Nanobody mutations at the interface with a YgiT-type zinc finger protein

The target is a YgiT-type zinc finger domain-containing protein, possibly represented here by a single domain. Its site combines loops with neighboring helices and presents both hydrophobic and acidic side chains.

Target sequence: MSIFNLFKRSDIECPRCLGKGFVDWEDIVRLNRQLKWVPAPCAYCDAAGKVHEEMLSKVAVDCMYLTIDLPESVIEKIKEGDKETIEKGQQRELFIDQLIQYAAHHYLNKNMDAESIANLYLSTEEESALFSVTREELIQYIQGVIELKKSELN

Starting nanobody (VHH) sequence: QVQLVESGGGVVQTGDSLMLSCTVSGHIFSIYEPGWFRQTPRKQREFVAAIAPRTGRTIYGNSVKGRFTVSRDNAKNMVYLRMNSLKPEDTAVYFCAVFPPASSGLATPGDLSYWGQGTQVTVSS

Predicted starting complex, target first:
């Protein structure tokens, strides 16, 4: 078997961006990444629109923390399986998931609006220090959580 | 009020160069990250180029890589697309767009992108 045959693997259409090289709002909705992604060039295929089939076994198509706003070296480390880099991404994913759950809980079970939820959340000084997020940015984010939960009930 | 206006389109020959410009009005130019898209005869809108939100890295779609260059001039609130070695398959309506950044580590809710009206580029064989 020649070395060229070893590198002649099937490229497939990138399943994150569907070959567009750019993750648009339709892709974000399709992959259930509202509140987690913004429209951006696709980090999964590096905007090429295609990936090697092996990519599917290395990184989840919907991997939340694999985004183009990371430095190229960090993106490459995630794709290579670097333990420390992946752990940082997982910690961020856990925090975002916990914030969403917190907001959803207080909306659904305590009938609170976004501003009230944000004020309650910010009374925990440790959390506010982690993000340098303004009160207004947090209110907007929690309102986004509420709107998503409303659409899921329909 | 945010408006994006593309200019510089036209009819050119295979192998020619052309530069498109996009003027971004409003307060968001320094905050939002620009990109270029095109709608080809196949009618699917295609990603052409962008400047990544946080790193400033230029990123290109595979079909234009090595031929096109995206840049911006913050003093003039303008985004440019320089297109070299043009081919008939580059014939399309080209759109400028800007997208919100994920500032502070929280994703902006909803689709808050802004789009221009487009400018026609036609490459004759």
């Amino acid at each position: 078997m020649s070395i060229f045959n070893l590198f002649k693997r099937s490229d497939i259409e990138c399943p994150r961006c569907l070959g567009k090289g750019f993750v648009d709002w339709e892709d974000i909705v399709r992959l259930n990444r509202q509140l987690k992604w913004v429209p951006a060039p696709c980090a999964y295929c590096d905007a090429a629109g295609k990936v090697h089939e092996e990519m599917l076994s290395k990184v989840a198509v919907d991997c939340m923390y694999l985004t183009i706003d990371l430095p190229e070296s960090v993106i490459e480390k995630i794709k290579e399986g670097d333990k420390e880099t992946i752990e940082k991404g997982q910690q961020r994913e856990l925090f975002i998931d916990q914030l969403i759950q917190y907001a959803a809980h207080h909306y659904l079970n305590k009938n609170m609006d976004a501003e009230s939820i944000a004020n309650l959340y910010l009374s925990t000084e440790e959390e506010s220090a982690l993000f340098s997020v303004t009160r207004e940015e947090l209110i907007q984010y929690i309102q986004g959580v509420i709107e998503l939960k409303k659409s899921e009930l329909n | 009020q945010v408006q994006l206006v593309e200019s510089g389109g036209g009819v050119v020959q295979t192998g020619d160069s052309l530069m498109l410009s996009c003027t971004v009005s409003g307060h968001i130019f320094s905050i939002y990250e620009p990109g270029w898209f095109r709608q080809t005869p196949r009618k699917q809108r295609e990603f052409v180029a962008a400047i990544a939100p946080r790193t400033g890295r230029t990123i290109y779609g595979n079909s234009v890589k090595g031929r096109f260059t995206v840049s911006r001039d913050n003093a003039k609130n303008m985004v440019y697309l320089r297109m070299n070695s043009l081919k008939p398959e580059d014939t399309a309506v080209y759109f400028c767009a800007v997208f919100p950044p994920a500032s502070s580590g929280l994703a902006t809710p909803g689709d808050l992108s802004y789009w221009g009206q487009g400018t026609q580029v036609t490459v004759s064989s």

Initially, the binder's framework lies against target F22, P41, A47 and A48, while CDR2 meets target P41, D46, I68 and E72. CDR3 extends from the target's K36–P39 loop to the helix bearing E137, Y141 and G144. Every structure and every effect on binding described here comes from computation, not from experiment. Each variant is made from the running best, at first the starting design, and compared with it.

1. R57→Y replaces a CDR2 arginine that forms salt bridges with target D46 and E72. As modeled, the mutation appears to impair binding severely. No reliable pose emerges, so the new contacts are unknown, but a neutral tyrosine presumably cannot replace the charge pairing.

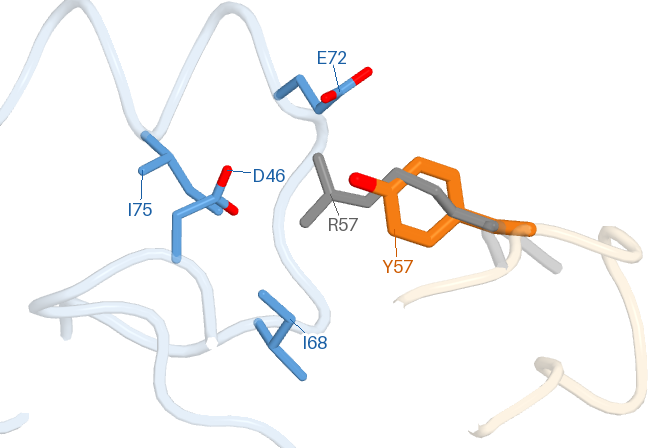
R57→Y overlaid on the earlier pose, with the old side chain gray, the new one orange and target D46, I68, E72 and I75 blue. These views use one predicted model apiece and draw its polar contacts as dashes; the discussion ignores those that don't recur across predictions.

2. P100→L and A107→T alter CDR3, where the proline grazes target V38 and the alanine rests on target K36 and W37. In summary, the pair is a large predicted setback. The binder cannot be placed with confidence. A change in loop shape or crowding by the branched threonine could be responsible, but the two are not separable.

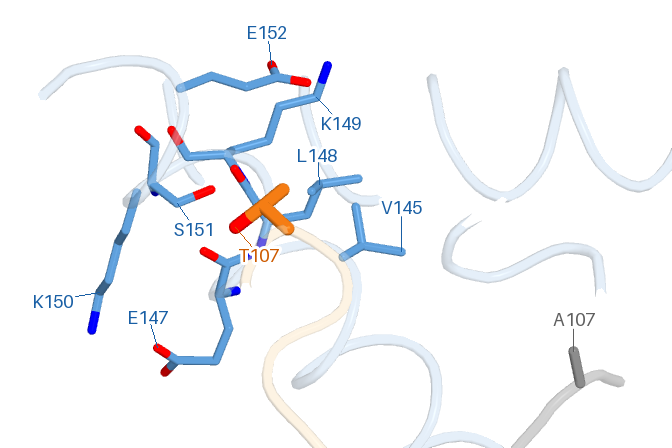
A107→T overlaid on the earlier pose, with target V145 and E147 through E152.

3. S104→K replaces a CDR3 serine that contacts target V133 and hydrogen-bonds to target E137. Where this mutation is made, predicted affinity slips. The lysine forms a salt bridge with target E137 and hydrogen-bonds to the backbone of target S132, while its own backbone bonds to target R92. These apparently favorable contacts do not explain the loss.

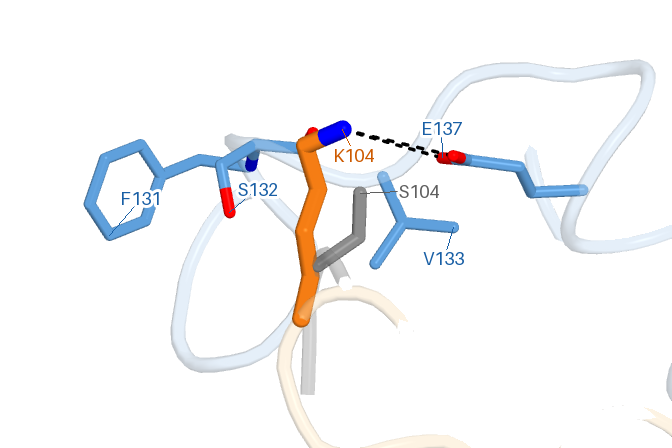
S104→K with target F131, S132, V133 and E137.

4. R54→K changes a CDR2 residue that brushes target D69, and F99→R removes a CDR3 ring lying against target F22 and P39. For this variant, the modeled interface binds about as well as before, and neither mutation is kept. Binder K54 has no steady contact, whereas R99 meets target A40, hydrogen-bonds to the P39 backbone and pairs with D69. These gains may be offset by lost aromatic packing and by binder E33 approaching the like-charged target D69.

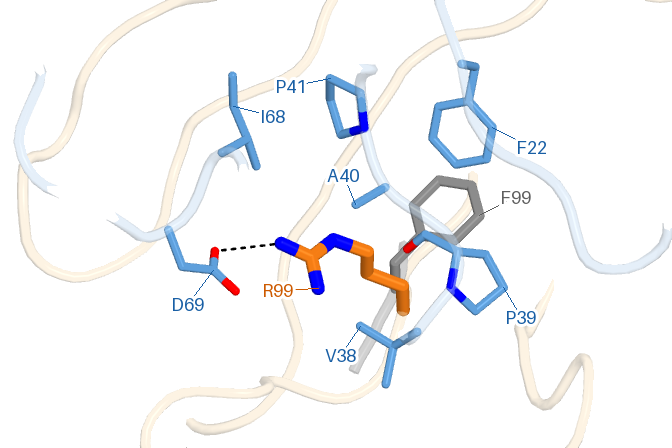
F99→R with target F22, P39, A40 and D69.

5. R54→I replaces the arginine at the edge of target D69, and D111→P replaces a CDR3 aspartate resting on target W25. Between this variant and the running best, the predicted advantage lies heavily with the running best. No dependable pose is obtained. Proline may distort CDR3, and losing the charge at binder position 54 may also matter.

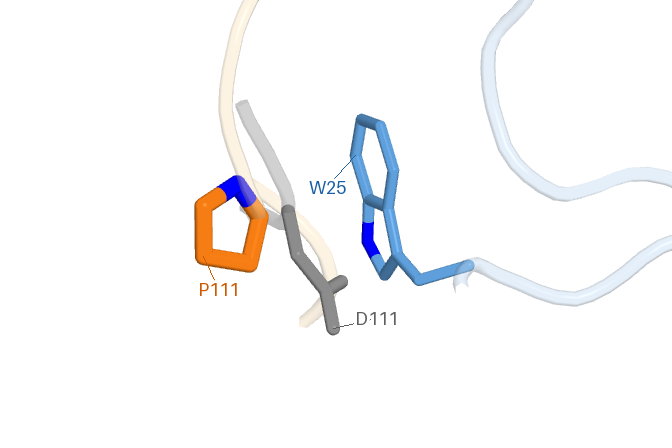
D111→P with target W25.

6. R57→K substitutes another cation for the arginine that bridges target D46 and E72. Evaluated computationally, the mutation hurts binding. The lysine hydrogen-bonds to the backbone of target I68 but forms neither salt bridge, and new framework contacts with target K20 and G21 do not compensate. The acidic patch probably needs arginine's reach and broad guanidinium group as well as its charge.

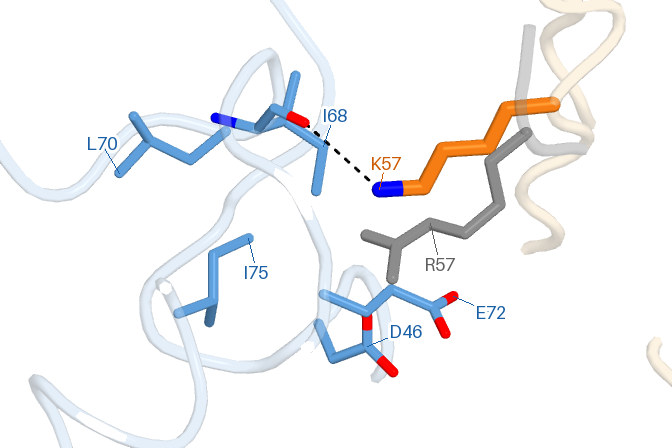
R57→K with target D46, I68, L70, E72 and I75.

7. F99→Y adds a hydroxyl to the ring that contacts target F22 and P39. In the model, this appears to impair binding greatly. The tyrosine retains target F22 but trades P39 for A40 and P41. One possible cost is burial of a polar group without the partners that arginine finds at this position.

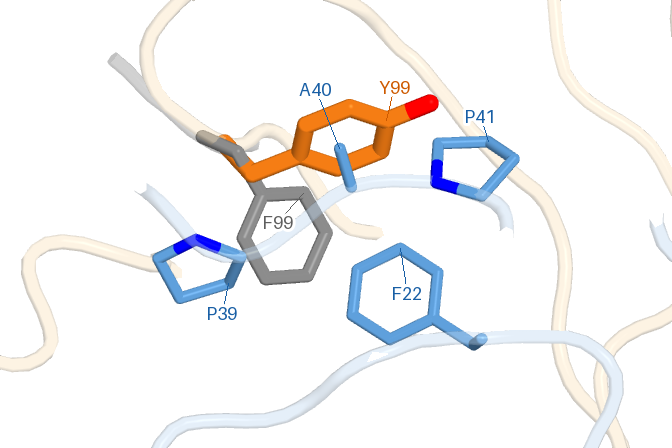
F99→Y with target F22, P39, A40 and P41.

8. R54→D reverses the charge of the residue that lightly touches target D69. The prediction amounts to a major setback, with no trustworthy pose. Repulsion from target D69 is a plausible cause, consistent with the apparent tolerance of lysine in variant 4.

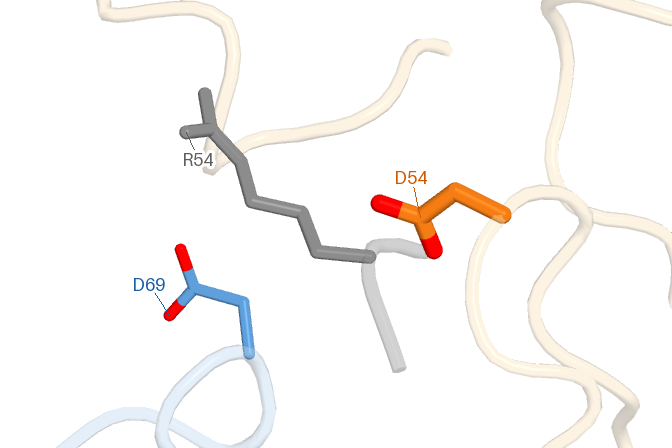
R54→D overlaid on the earlier pose, with target D69.

9. G105→A adds a methyl group to a CDR3 glycine whose backbone hydrogen-bonds to target R92. With this mutation, computed affinity falls sharply. The alanine only skims target R92 and I96, and the hydrogen bond disappears. Glycine may permit a backbone conformation or close approach that alanine cannot match.

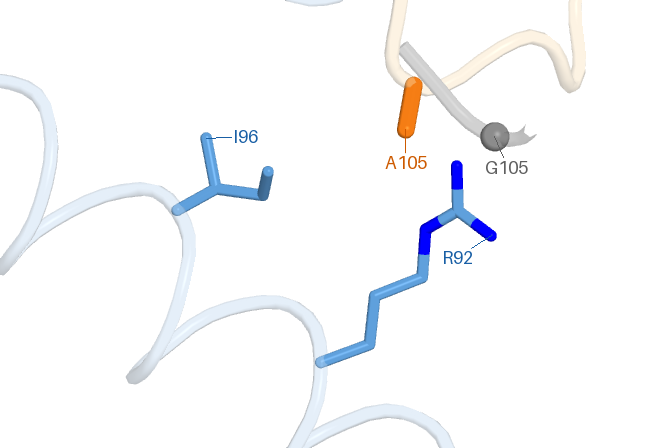
G105→A with target R92 and I96.

10. A52→L enlarges a CDR2 residue that scarcely reaches target I68. For this variant, the interface is predicted to bind better, and it becomes the running best. The leucine packs against target I68, probably filling hydrophobic space that alanine leaves open. Binder R54 gains a hydrogen bond to the backbone of target D69, and binder A102 and L106 gain contacts with target D69 and F131, respectively. Binder A50 loses target P41 and binder G105 loses its bond to target R92, suggesting that neither contact is essential.

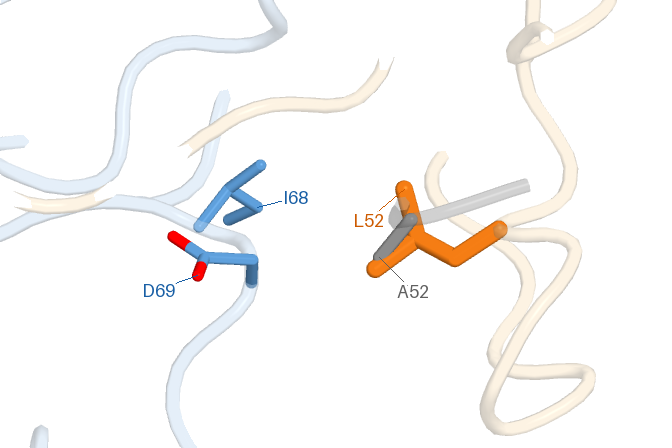
A52→L with target I68 and D69.

11. D111→S places a smaller, neutral residue where aspartate lies against target W25. In the computed comparison, the advantage goes to the running best. The serine's backbone hydrogen-bonds to target W25, but the packing is lost, as is the bond from binder R54 to target D69. Side-chain contact with the tryptophan may be worth more than the new bond.

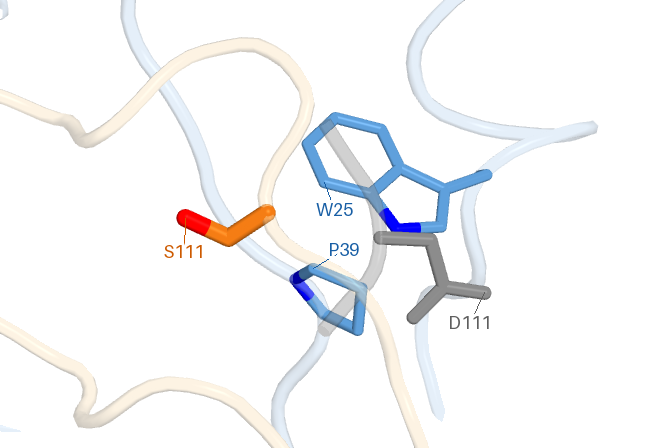
D111→S with target W25 and P39.

12. A102→L and T108→P alter CDR3, where the alanine contacts target D69 and the threonine grazes target V38. On evaluation, the pair helps predicted binding, and both join L52 in the running best. Both new side chains pack against target V38, although binder R54, L106 and P109 lose contacts with target D69, F131 and L35, respectively. Better burial of the valine and a stiffer loop are plausible reasons, but neither mutation can be credited alone.

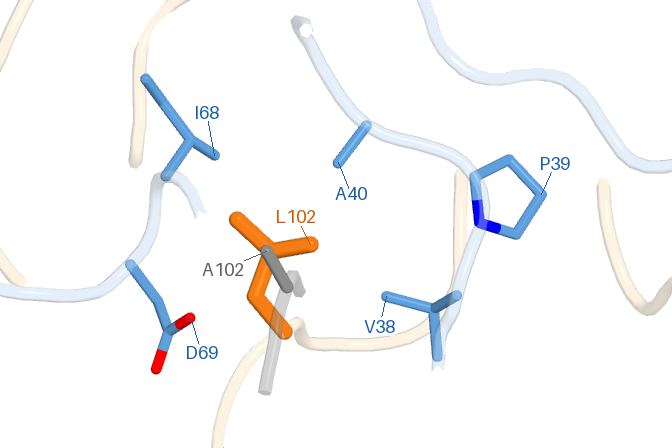
A102→L with target V38, P39, A40, I68 and D69.

13. R57→H replaces the arginine, now salt-bridged to target E72 alone, and P109→D replaces a CDR3 proline resting on target G144. Modeled together, they appear to impair binding severely. The histidine merely brushes target I68, while the aspartate contacts target L35 and G144. Loss of the salt bridge fits the earlier results at binder position 57, though a carboxylate on a nonpolar surface may add to the cost.

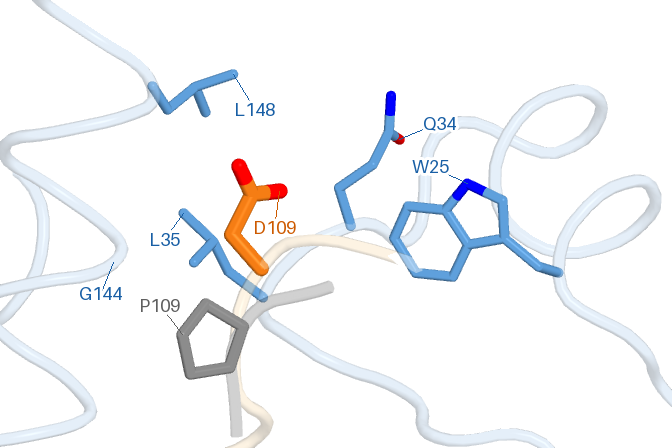
P109→D with target W25, Q34, L35, G144 and L148.

14. F99→W enlarges the ring that sits on target F22 and P39. The predicted result, in brief, is a setback. Tryptophan keeps both contacts and adds target A40 and P41, so the contacts alone do not explain the decline. The larger ring may fit this loop only with some strain.

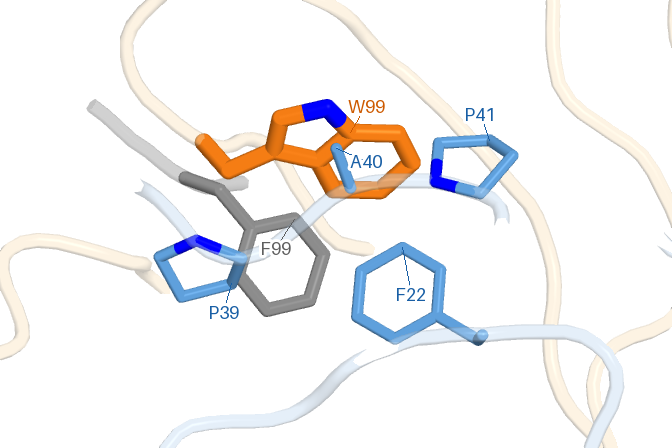
F99→W with target F22, P39, A40 and P41.

15. S104→R replaces a serine that now only skirts target S132, V133 and E137. Where this mutation is made, expected affinity is roughly preserved, and the running best is unchanged. The arginine lies along target S132 and V133, hydrogen-bonds to the S132 backbone and pairs with E137. As with lysine, the salt bridge brings no net gain, perhaps because ordering and desolvating a long charged side chain is costly.

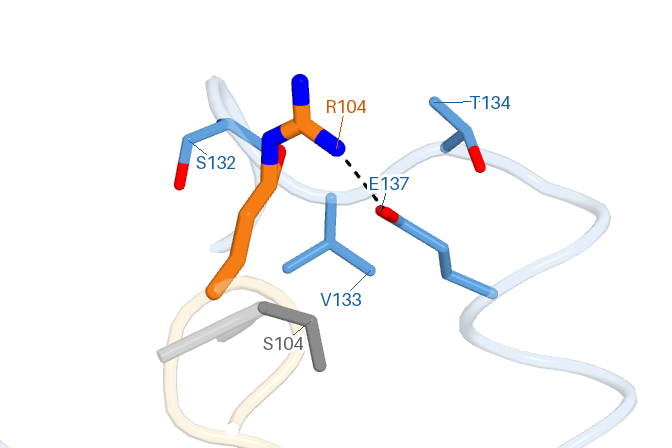
S104→R with target S132, V133, T134 and E137.

16. A107→M lengthens a side chain nestled against target L35, K36 and W37. For this variant, the modeled interface binds worse. Methionine retains only target K36, which suggests that a small residue lets CDR3 sit closer to this loop.

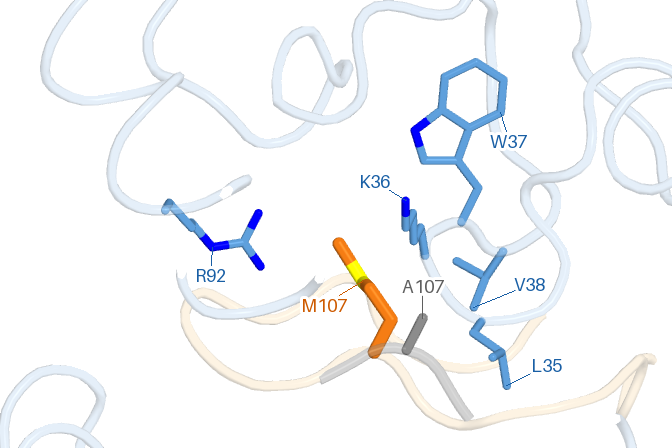
A107→M with target L35, K36, W37, V38 and R92.

17. A107→D puts a charge at the position touching target L35, K36 and W37, while G110→A modifies a CDR3 glycine that grazes target W25. Set against this variant, the running best holds a large predicted advantage. The aspartate exchanges its predecessor's contacts for target V38, and binder A110 still only grazes target W25. Poor accommodation of a larger, charged residue is likely, although losing the glycine may contribute.

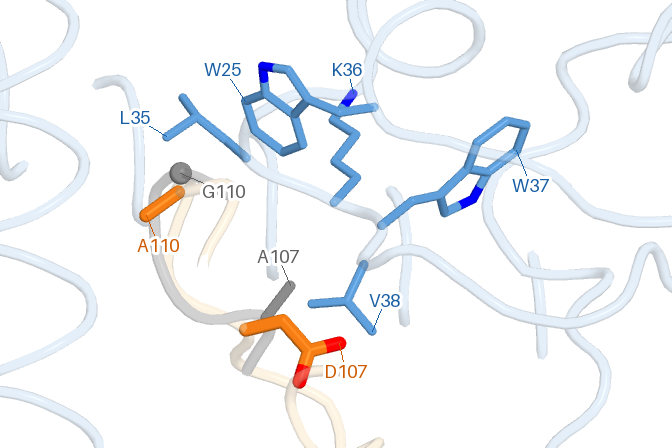
A107→D and G110→A with target W25 and L35 through V38.

18. F99→W and D111→S together replace the phenylalanine on target F22 and P39 and the aspartate on target W25. Assessed by computation, the combination hurts binding greatly. The tryptophan again spans target F22 and P39 through P41, while the serine makes only glancing contact with target W25 and P39. Each mutation is unfavorable alone, and their costs appear to accumulate.

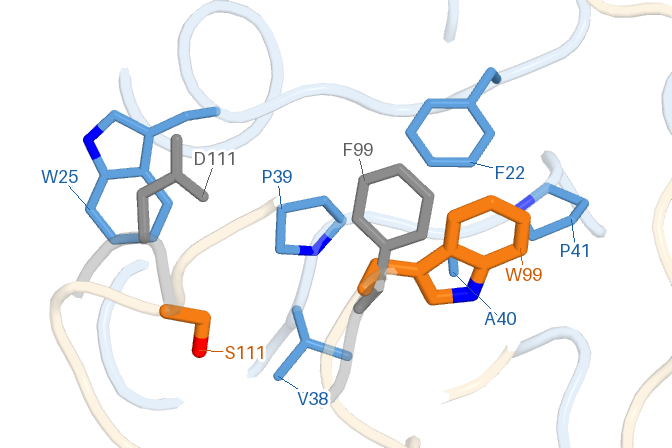
F99→W and D111→S with target F22, W25 and V38 through P41.

The best design overall is variant 12, which carries A52→L, A102→L and T108→P. Its interface is modeled with confidence, and it is predicted to bind better than the starting design.

Final sequence: QVQLVESGGGVVQTGDSLMLSCTVSGHIFSIYEPGWFRQTPRKQREFVAAILPRTGRTIYGNSVKGRFTVSRDNAKNMVYLRMNSLKPEDTAVYFCAVFPPLSSGLAPPGDLSYWGQGTQVTVSS

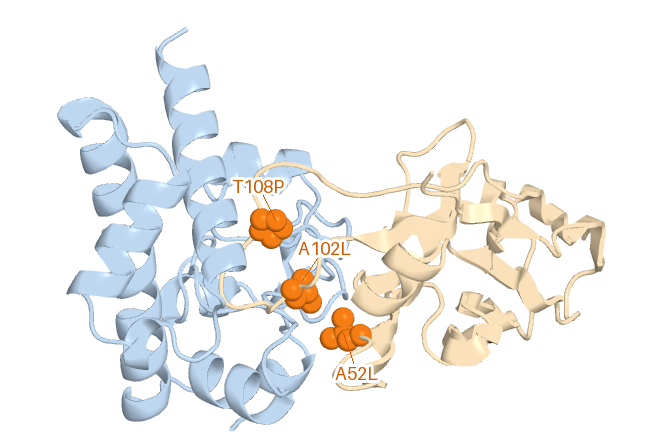
The final complex, with the target pale blue, the binder pale orange and the side chains that differ from the start as orange spheres.

For this target, the predictions favor added nonpolar packing where contact is marginal: binder L52 against target I68, and binder L102 and P108, as a pair, against target V38. These supplement binder F37, F47, I59 and F99 on the surface formed by target F22, P39, P41 and I68. Binder L106 covers target V133 and Y141, and binder P109 rests on target G144. Among the residues tried, the preferred choices are arginine at binder position 57 to pair with target E72, phenylalanine at 99, glycine at 105, a small alanine at 107, and aspartate at 111 against target W25.

The predictions disfavor replacing binder R57, placing an acid at position 54 near target D69, using tyrosine or tryptophan at 99, and enlarging 105 or 107. Long cations at binder position 104 reach target E137 without benefit, so additional contacts do not by themselves imply better predicted binding.